Interviewer: An aspartate sits on a helix at this site, near a leucine and an arginine. The target is an SRCR domain-containing protein from Percomorphaceae, possibly just one domain of it, and the binder is a nanobody, numbered sequentially.

Target: FSCRSSFLVWYLLRAVRLADGDNKCSGRVEVLRHDQWGTVCDHAWDLREADVVCLELGCGLAESALHGAAFGPGKGEIWLRHVQCSGHESSLTRCAVVLQTNSYCTHEDDAGVKCSGETPPLW

Starting nanobody: QVQLVESGGGLVQAGGSLRLSCAVSGRTSNIYRAGWFRQAPGKEREFVATIHAKVGGTLYADSVKGRFTISRDTAKNMVFLQMNSLKIEDTALYYCAVDPLIAGYSTRDARTYKYWGQGTQVTVSS

Predicted complex (target, then binder):
Amino acid sequence: FSCRSSFLVWYLLRAVRLADGDNKCSGRVEVLRHDQWGTVCDHAWDLREADVVCLELGCGLAESALHGAAFGPGKGEIWLRHVQCSGHESSLTRCAVVLQTNSYCTHEDDAGVKCSGETPPLW
Amino acid sequence: QVQLVESGGGLVQAGGSLRLSCAVSGRTSNIYRAGWFRQAPGKEREFVATIHAKVGGTLYADSVKGRFTISRDTAKNMVFLQMNSLKIEDTALYYCAVDPLIAGYSTRDARTYKYWGQGTQVTVSS
Repeated sequence: FSCRSSFLVWYLLRAVRLADGDNKCSGRVEVLRHDQWGTVCDHAWDLREADVVCLELGCGLAESALHGAAFGPGKGEIWLRHVQCSGHESSLTRCAVVLQTNSYCTHEDDAGVKCSGETPPLW
Repeated sequence: QVQLVESGGGLVQAGGSLRLSCAVSGRTSNIYRAGWFRQAPGKEREFVATIHAKVGGTLYADSVKGRFTISRDTAKNMVFLQMNSLKIEDTALYYCAVDPLIAGYSTRDARTYKYWGQGTQVTVSS
């Protein structure tokens, strides 16, 4: 029951997932914060952010960065409203959040990705 | 500014192999993705393959999956396209392209890439 065991389990948990896509490597981007899954706003959403998501999930490079809730609107909070990645971060949650003060988003603006494909041996 | 020079094209029999090279010079530290496109006579440029300049992940057009391999040598600022099991329909002018500034929204869109080489001809004969 040590705190060290809790730290190991916590480091293995994924903080990013794809929902409601055609396969494991496509869908609406969702982020875990405060033990609640929420979505990402499509403002400033391009292939750099999409590549970070796709690579983090073992899904190769992004084929498309999708806007306008292309995989349907999500629920809950919109956790990331103006995320900006360099494109080589290890996780979407390590990217900068640059501007939030004038960003209006609803779940009609939920960001999605379509990755190049599943990486068969590593899931 | 970035300059690209392709080489390695030529005449090859169907089923054969070629390796294309792209030498990238100039401000190469800003390169995000590098890719290959091709253009057959009377057709628009079509996407062939792309590679992430730093991470090395790749993406291919369906028509070349399993036959073509894109790779890079970051120390030499080179991008390569190994083409195996060549078909007559692979005949085209092959272009190297890079996107140093803006990644865009779709990998297959040629407008995503800002800098282009002059092309190298690949001709596949029966």

How do they meet?

Designer: That aspartate, the target's Asp51, pairs with Tyr32 and Arg33 of the binder's CDR1. CDR2 lies against the target's Leu61 and His88, while CDR3 runs along its Glu63 to Ala65 strand and reaches Leu47. All structures and effects on binding here are computed, presumably reasonable guesses rather than measurements.

Interviewer: The opening round is L59K/S106N. What happens?

Designer: Predicted binding is much weaker, with no reliable pose. The binder's Leu59 had rested on the target's Leu61, Glu63 and Ser116, while Ser106 in CDR3 only grazed the surface. Losing leucine's hydrophobic packing is a plausible cause, but the edits aren't separated.

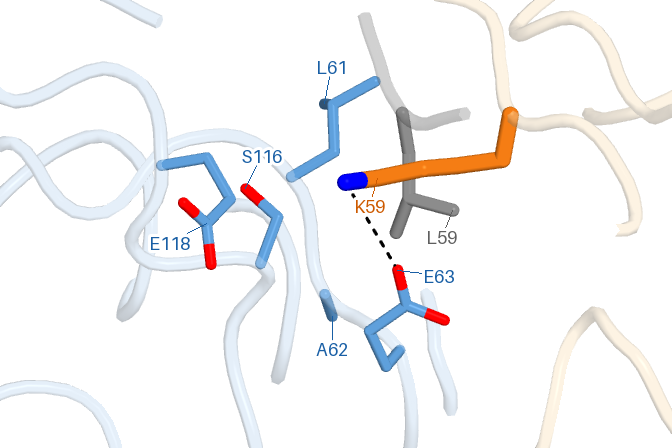
L59K near the target's Leu61, Glu63 and Ser116, with the old side chain gray, the new one orange and target residues blue. Throughout, dashed lines are the polar contacts of just the one model drawn; the text counts only contacts that most of the models share.

Interviewer: And Y32K?

Designer: It is expected to hurt badly, and no dependable pose emerges. Tyrosine lay against the target's Arg48 and Gly87 and hydrogen-bonded to Asp51. A flexible lysine probably cannot replace that flat surface, and brings positive charge near Arg48.

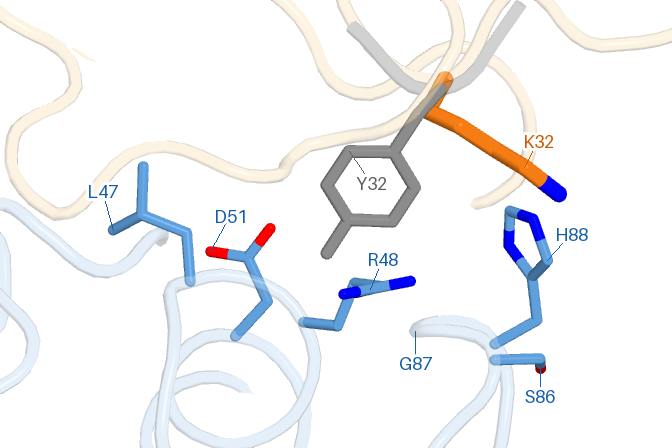
Y32K beside the target's Arg48, Asp51 and Gly87.

Interviewer: What about G57A?

Designer: The modelled interface improves, making this the running best. Glycine in CDR2 only brushed the target's Leu61. Alanine's methyl group packs against it, probably burying more hydrophobic surface.

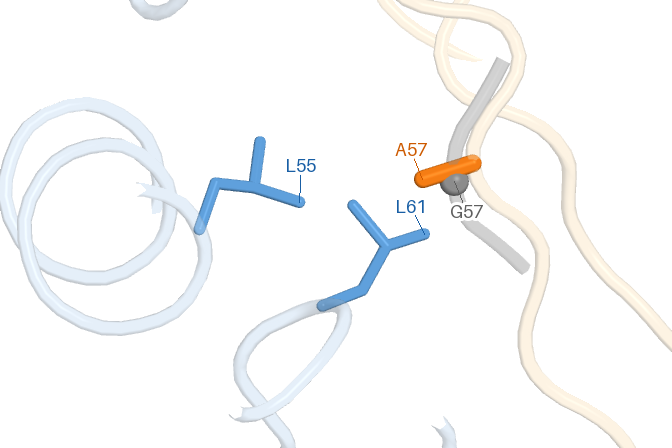
G57A with the target's Leu55 and Leu61.

Interviewer: How does Y105R/R108F fare?

Designer: The pair is expected to help and is carried forward. In CDR3, Arg105 keeps the backbone hydrogen bond to the target's Ala65, gives up packing on Asp46, and adds packing on Ala65 and a hydrogen bond to His67. Phe108 lies against the target's Glu63, replacing a salt bridge that is evidently dispensable here. Neither edit can take sole credit.

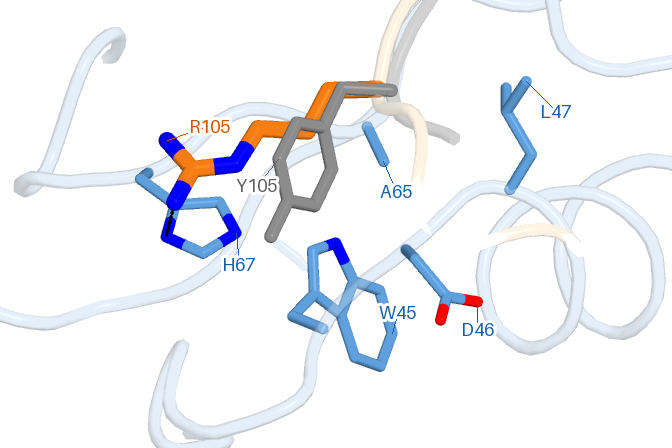
Y105R near the target's Asp46, Ala65 and His67.

Interviewer: Next is T58A/R105V.

Designer: It is predicted to be harmless but no gain, so the running best stands. Val105 loses the target's His67, yet packs on Asp46 and keeps the backbone bond to Ala65, which may matter more than the side chain. The binder's position 58 makes only slight contact either way.

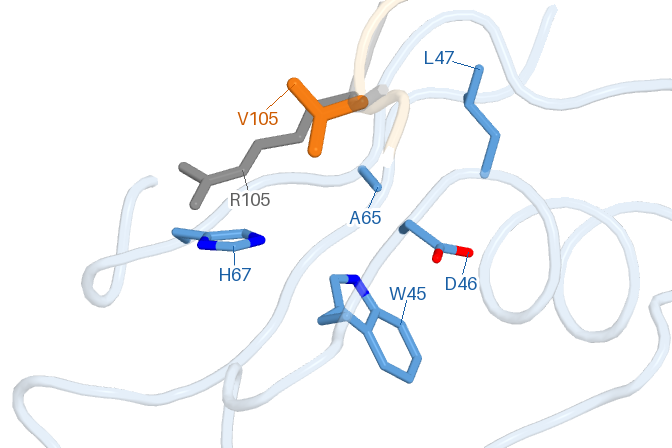
R105V near the target's Asp46, Ala65 and His67.

Interviewer: What comes of Y32W/R33S?

Designer: The modelled interface deteriorates sharply, leaving no trustworthy pose. The binder's Arg33 had formed a salt bridge with the target's Asp51 and a hydrogen bond to Ala62's backbone. Serine is uncharged and probably too short for that job, though tryptophan's bulk could also be responsible.

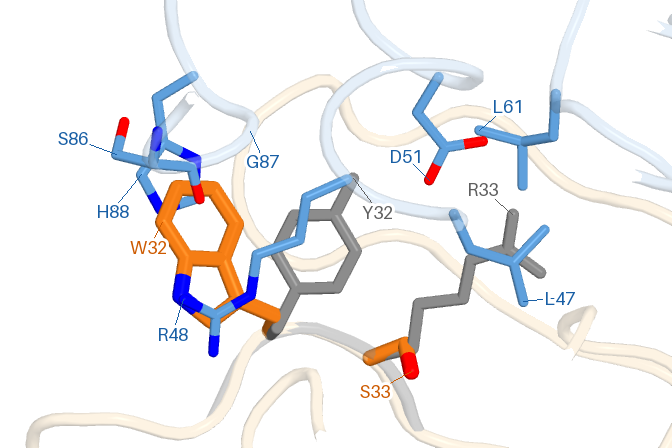
Y32W/R33S laid onto the earlier design's pose, by the target's Arg48, Asp51 and Leu61.

Interviewer: And Y32K/T50L?

Designer: Predicted binding is far weaker. Lys32 leaves the target's Arg48 and Asp51 and hydrogen-bonds to His88 and the Ser86 backbone instead. Leu50 in CDR2 gains packing on the target's Leu61, but these new contacts apparently cannot make up for the lost ring.

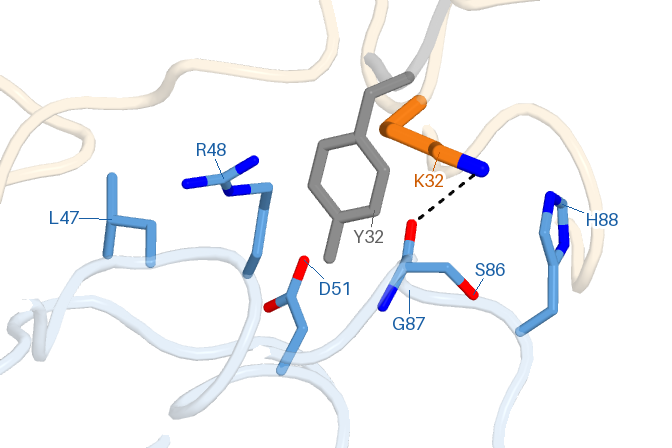
Y32K among the target's Arg48, Asp51, Ser86 and His88.

Interviewer: What does Y32F do?

Designer: Predicted binding is about the same, and tyrosine stays. Phenylalanine loses the hydrogen bond to the target's Asp51 but packs on Leu47, Arg48, Asp51 and Gly87. That suggests the ring matters more than the hydroxyl.

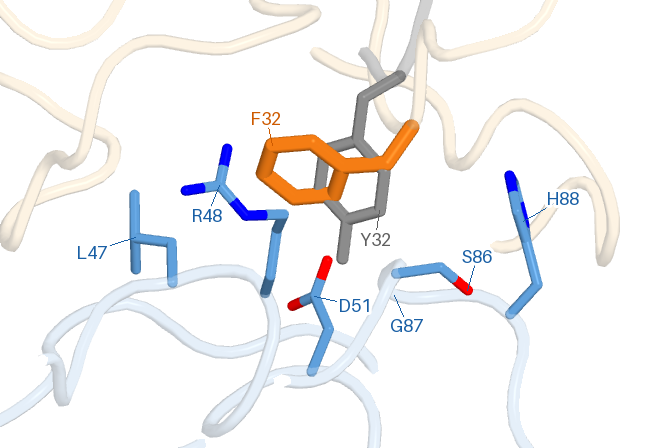
Y32F against the target's Leu47, Arg48, Asp51 and Gly87.

Interviewer: How about A53W/L101S/S106D?

Designer: Together they are predicted to be helpful, and all join the running best. The binder's Trp53 and Ser101 make no lasting contact, and Asp106 only skims the target's Leu47, Glu63 and Ser64. The binder's Thr107 gains a hydrogen bond to Glu63's backbone, but the contacts don't clearly explain the improvement.

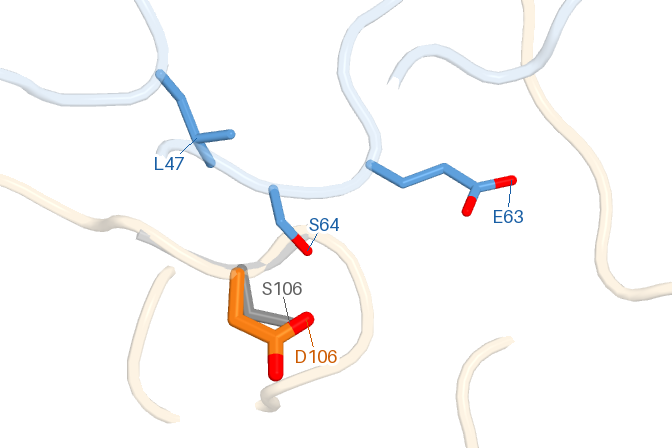
S106D near the target's Leu47, Glu63 and Ser64.

Interviewer: Then comes R33D/G104S/F108L.

Designer: That is expected to hurt severely, and the pose becomes uncertain. Asp33 would put a negative charge where arginine paired with the target's Asp51, so repulsion is a likely contributor. The CDR3 edits, at residues contacting the target's Leu47 and Glu63, can't be judged separately.

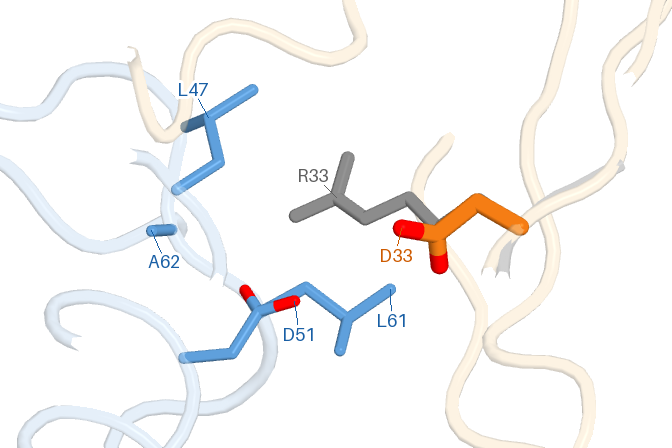
R33D laid onto the earlier design's pose, near the target's Asp51 and Ala62.

Interviewer: And A34M?

Designer: The modelled interface is essentially unchanged, and the edit isn't kept. Neither side chain at this CDR1 position makes sustained contact with the target.

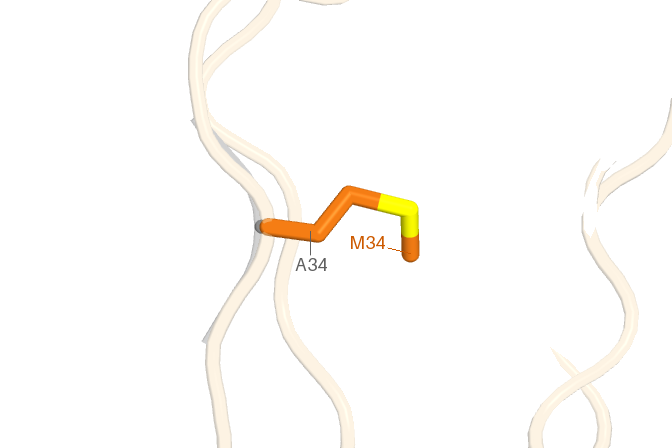
A34M, with no target residue close enough to be drawn.

Interviewer: What follows from R33H/R105L?

Designer: Predicted binding is weaker. His33 hydrogen-bonds to the target's Asp51 but loses the salt bridge and the link to Ala62. Leu105 keeps its backbone bond to the target's Ala65 while losing the hydrogen bond to His67. Since valine was tolerated there, the shorter, mostly neutral histidine is the likelier cause.

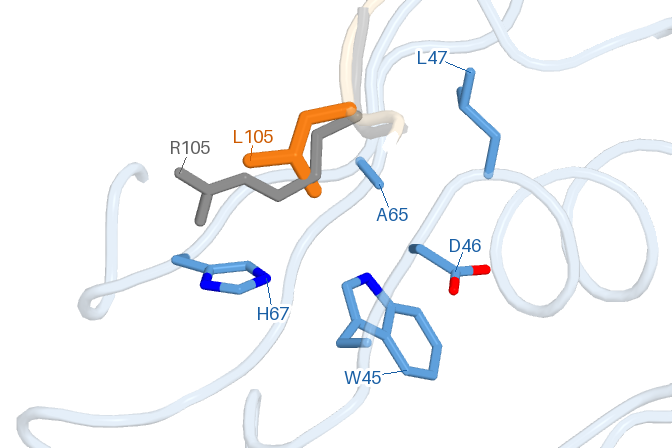
R105L near the target's Asp46, Ala65 and His67.

Interviewer: What about G104N/R105A/T107Y?

Designer: The modelled interface deteriorates greatly. Asn104 and Ala105 lose their backbone bonds to the target's Leu47 and Ala65. Tyr107 keeps backbone pairing with the target's Glu63 but loses threonine's side-chain bonds to the Ala62 and Glu63 backbone. CDR3 seems to loosen, though no single edit can be blamed.

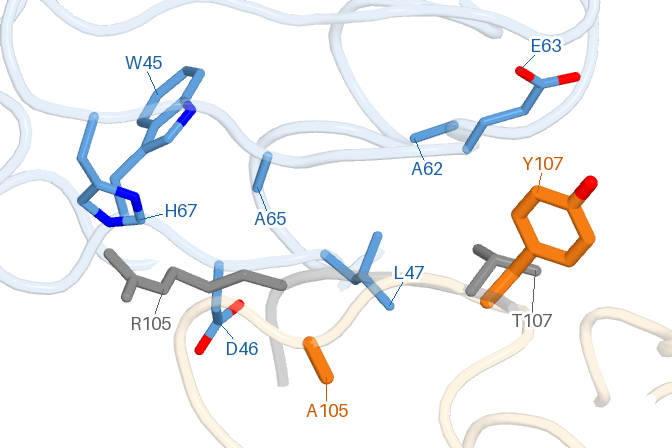
R105A/T107Y along the target's Ala62, Glu63, Ala65 and His67.

Interviewer: And A103L?

Designer: It is expected neither to help nor to hurt, so alanine stays. Both side chains at this CDR3 position merely graze the target's Asp46, so the extra bulk appears to find little use.

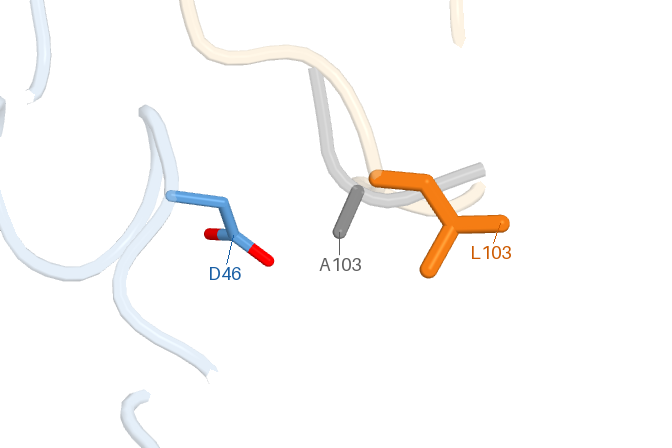
A103L beside the target's Asp46.

Interviewer: How does D99L/G104A turn out?

Designer: Predicted binding is stronger, and both edits enter the running best. In CDR3, Leu99 lightly touches the target's Leu47, where aspartate had no stable contact, and Ala104 preserves the backbone bond to that leucine. The binder's Ser101 now hydrogen-bonds to the target's Arg48. Removing a charge near leucine or stiffening the loop could each contribute.

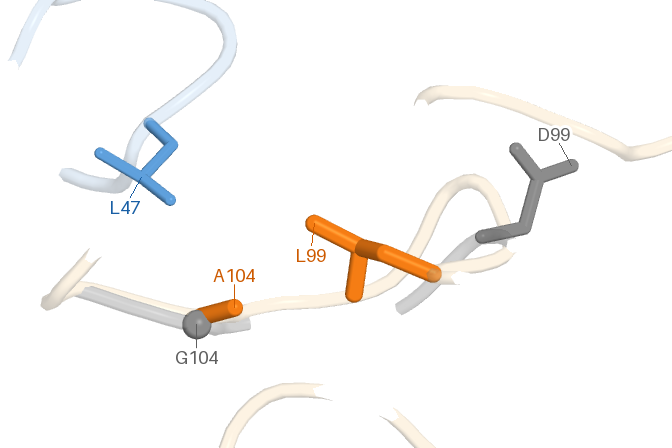
D99L/G104A around the target's Leu47.

Interviewer: What happens with R33L?

Designer: It is predicted to be very harmful. Leucine can make neither the salt bridge to the target's Asp51 nor the hydrogen bond to Ala62, and the binder's Leu59 also loses packing on Leu61 and Glu63. This single edit is the clearest evidence that the arginine anchors the interface.

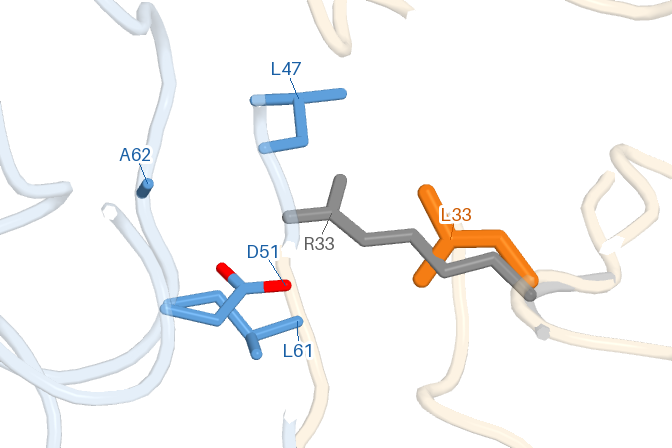
R33L near the target's Asp51, Leu61 and Ala62.

Interviewer: And L59I/T107L?

Designer: Predicted binding is much weaker. Ile59 keeps the target's Leu61 and Ser116 but loses Glu63. Leu107 retains backbone pairing with Glu63, yet has no hydroxyl to bond to the target's backbone. Both rounds replacing this threonine fare badly, which suggests its hydroxyl matters, although neither isolates it.

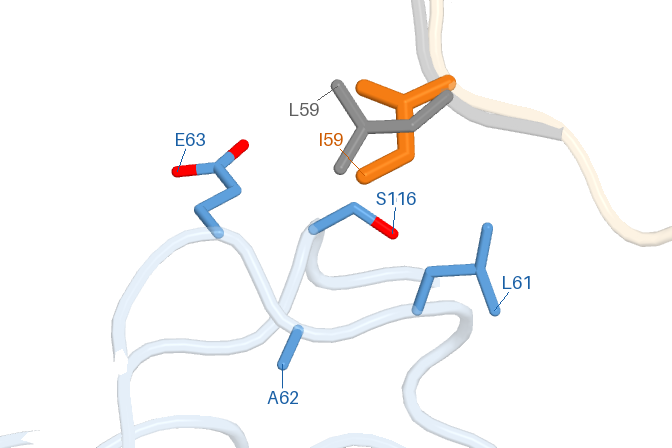
L59I by the target's Leu61, Glu63 and Ser116.

Interviewer: What about S101K/A104F?

Designer: The pair is expected to hurt a great deal. Lys101 loses serine's hydrogen bonds to the target's Arg48 and brings like charges together. Phe104 keeps the backbone bond to the target's Leu47, though its ring might crowd the loop. Either could be responsible.

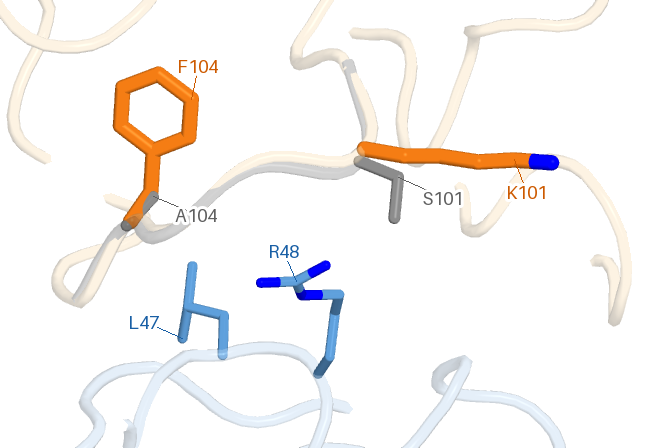
S101K/A104F beside the target's Leu47 and Arg48.

Interviewer: Which design comes out best overall?

Designer: The one carrying A53W/G57A/D99L/L101S/G104A/Y105R/S106D/R108F. Its predicted binding is far stronger than the starting nanobody's, and its modelled interface is confident.

Final nanobody: QVQLVESGGGLVQAGGSLRLSCAVSGRTSNIYRAGWFRQAPGKEREFVATIHWKVGATLYADSVKGRFTISRDTAKNMVFLQMNSLKIEDTALYYCAVLPSIAARDTFDARTYKYWGQGTQVTVSS

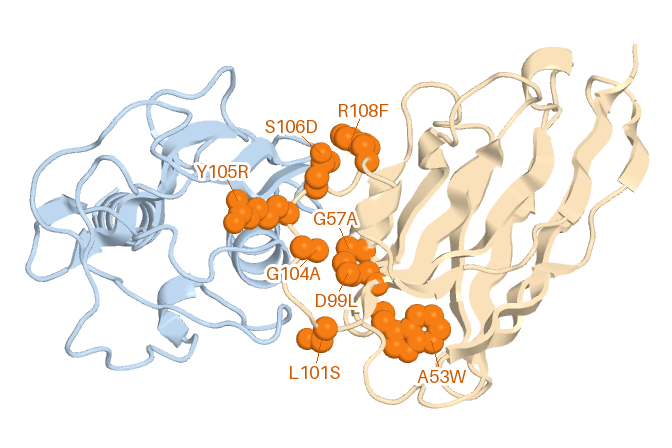
The whole final complex, with the target pale blue, the binder pale orange and side chains that differ from the start as orange spheres.

Interviewer: So what does this target want from a binder?

Designer: The predictions favor arginine at binder position 33, bridging the target's Asp51 and Ala62, next to tyrosine or phenylalanine at 32, lying against Arg48 and Gly87. They favor covering the target's Leu61 with the binder's His52, Ala57 and Leu59.

In CDR3, they favor backbone bonds from positions 104, 105 and 107 to the target's Leu47, Ala65 and Glu63, respectively. The best design has a small residue at 104, threonine at 107, and serine at 101 bonding to the target's Arg48. The side chains at binder positions 34, 103 and 105 appear more flexible choices.

The predictions argue against replacing Arg33 or putting lysine at 32. Less certainly, since these edits came in combination, they discourage lysine at 59 or 101 and bulky residues at 104 or 107.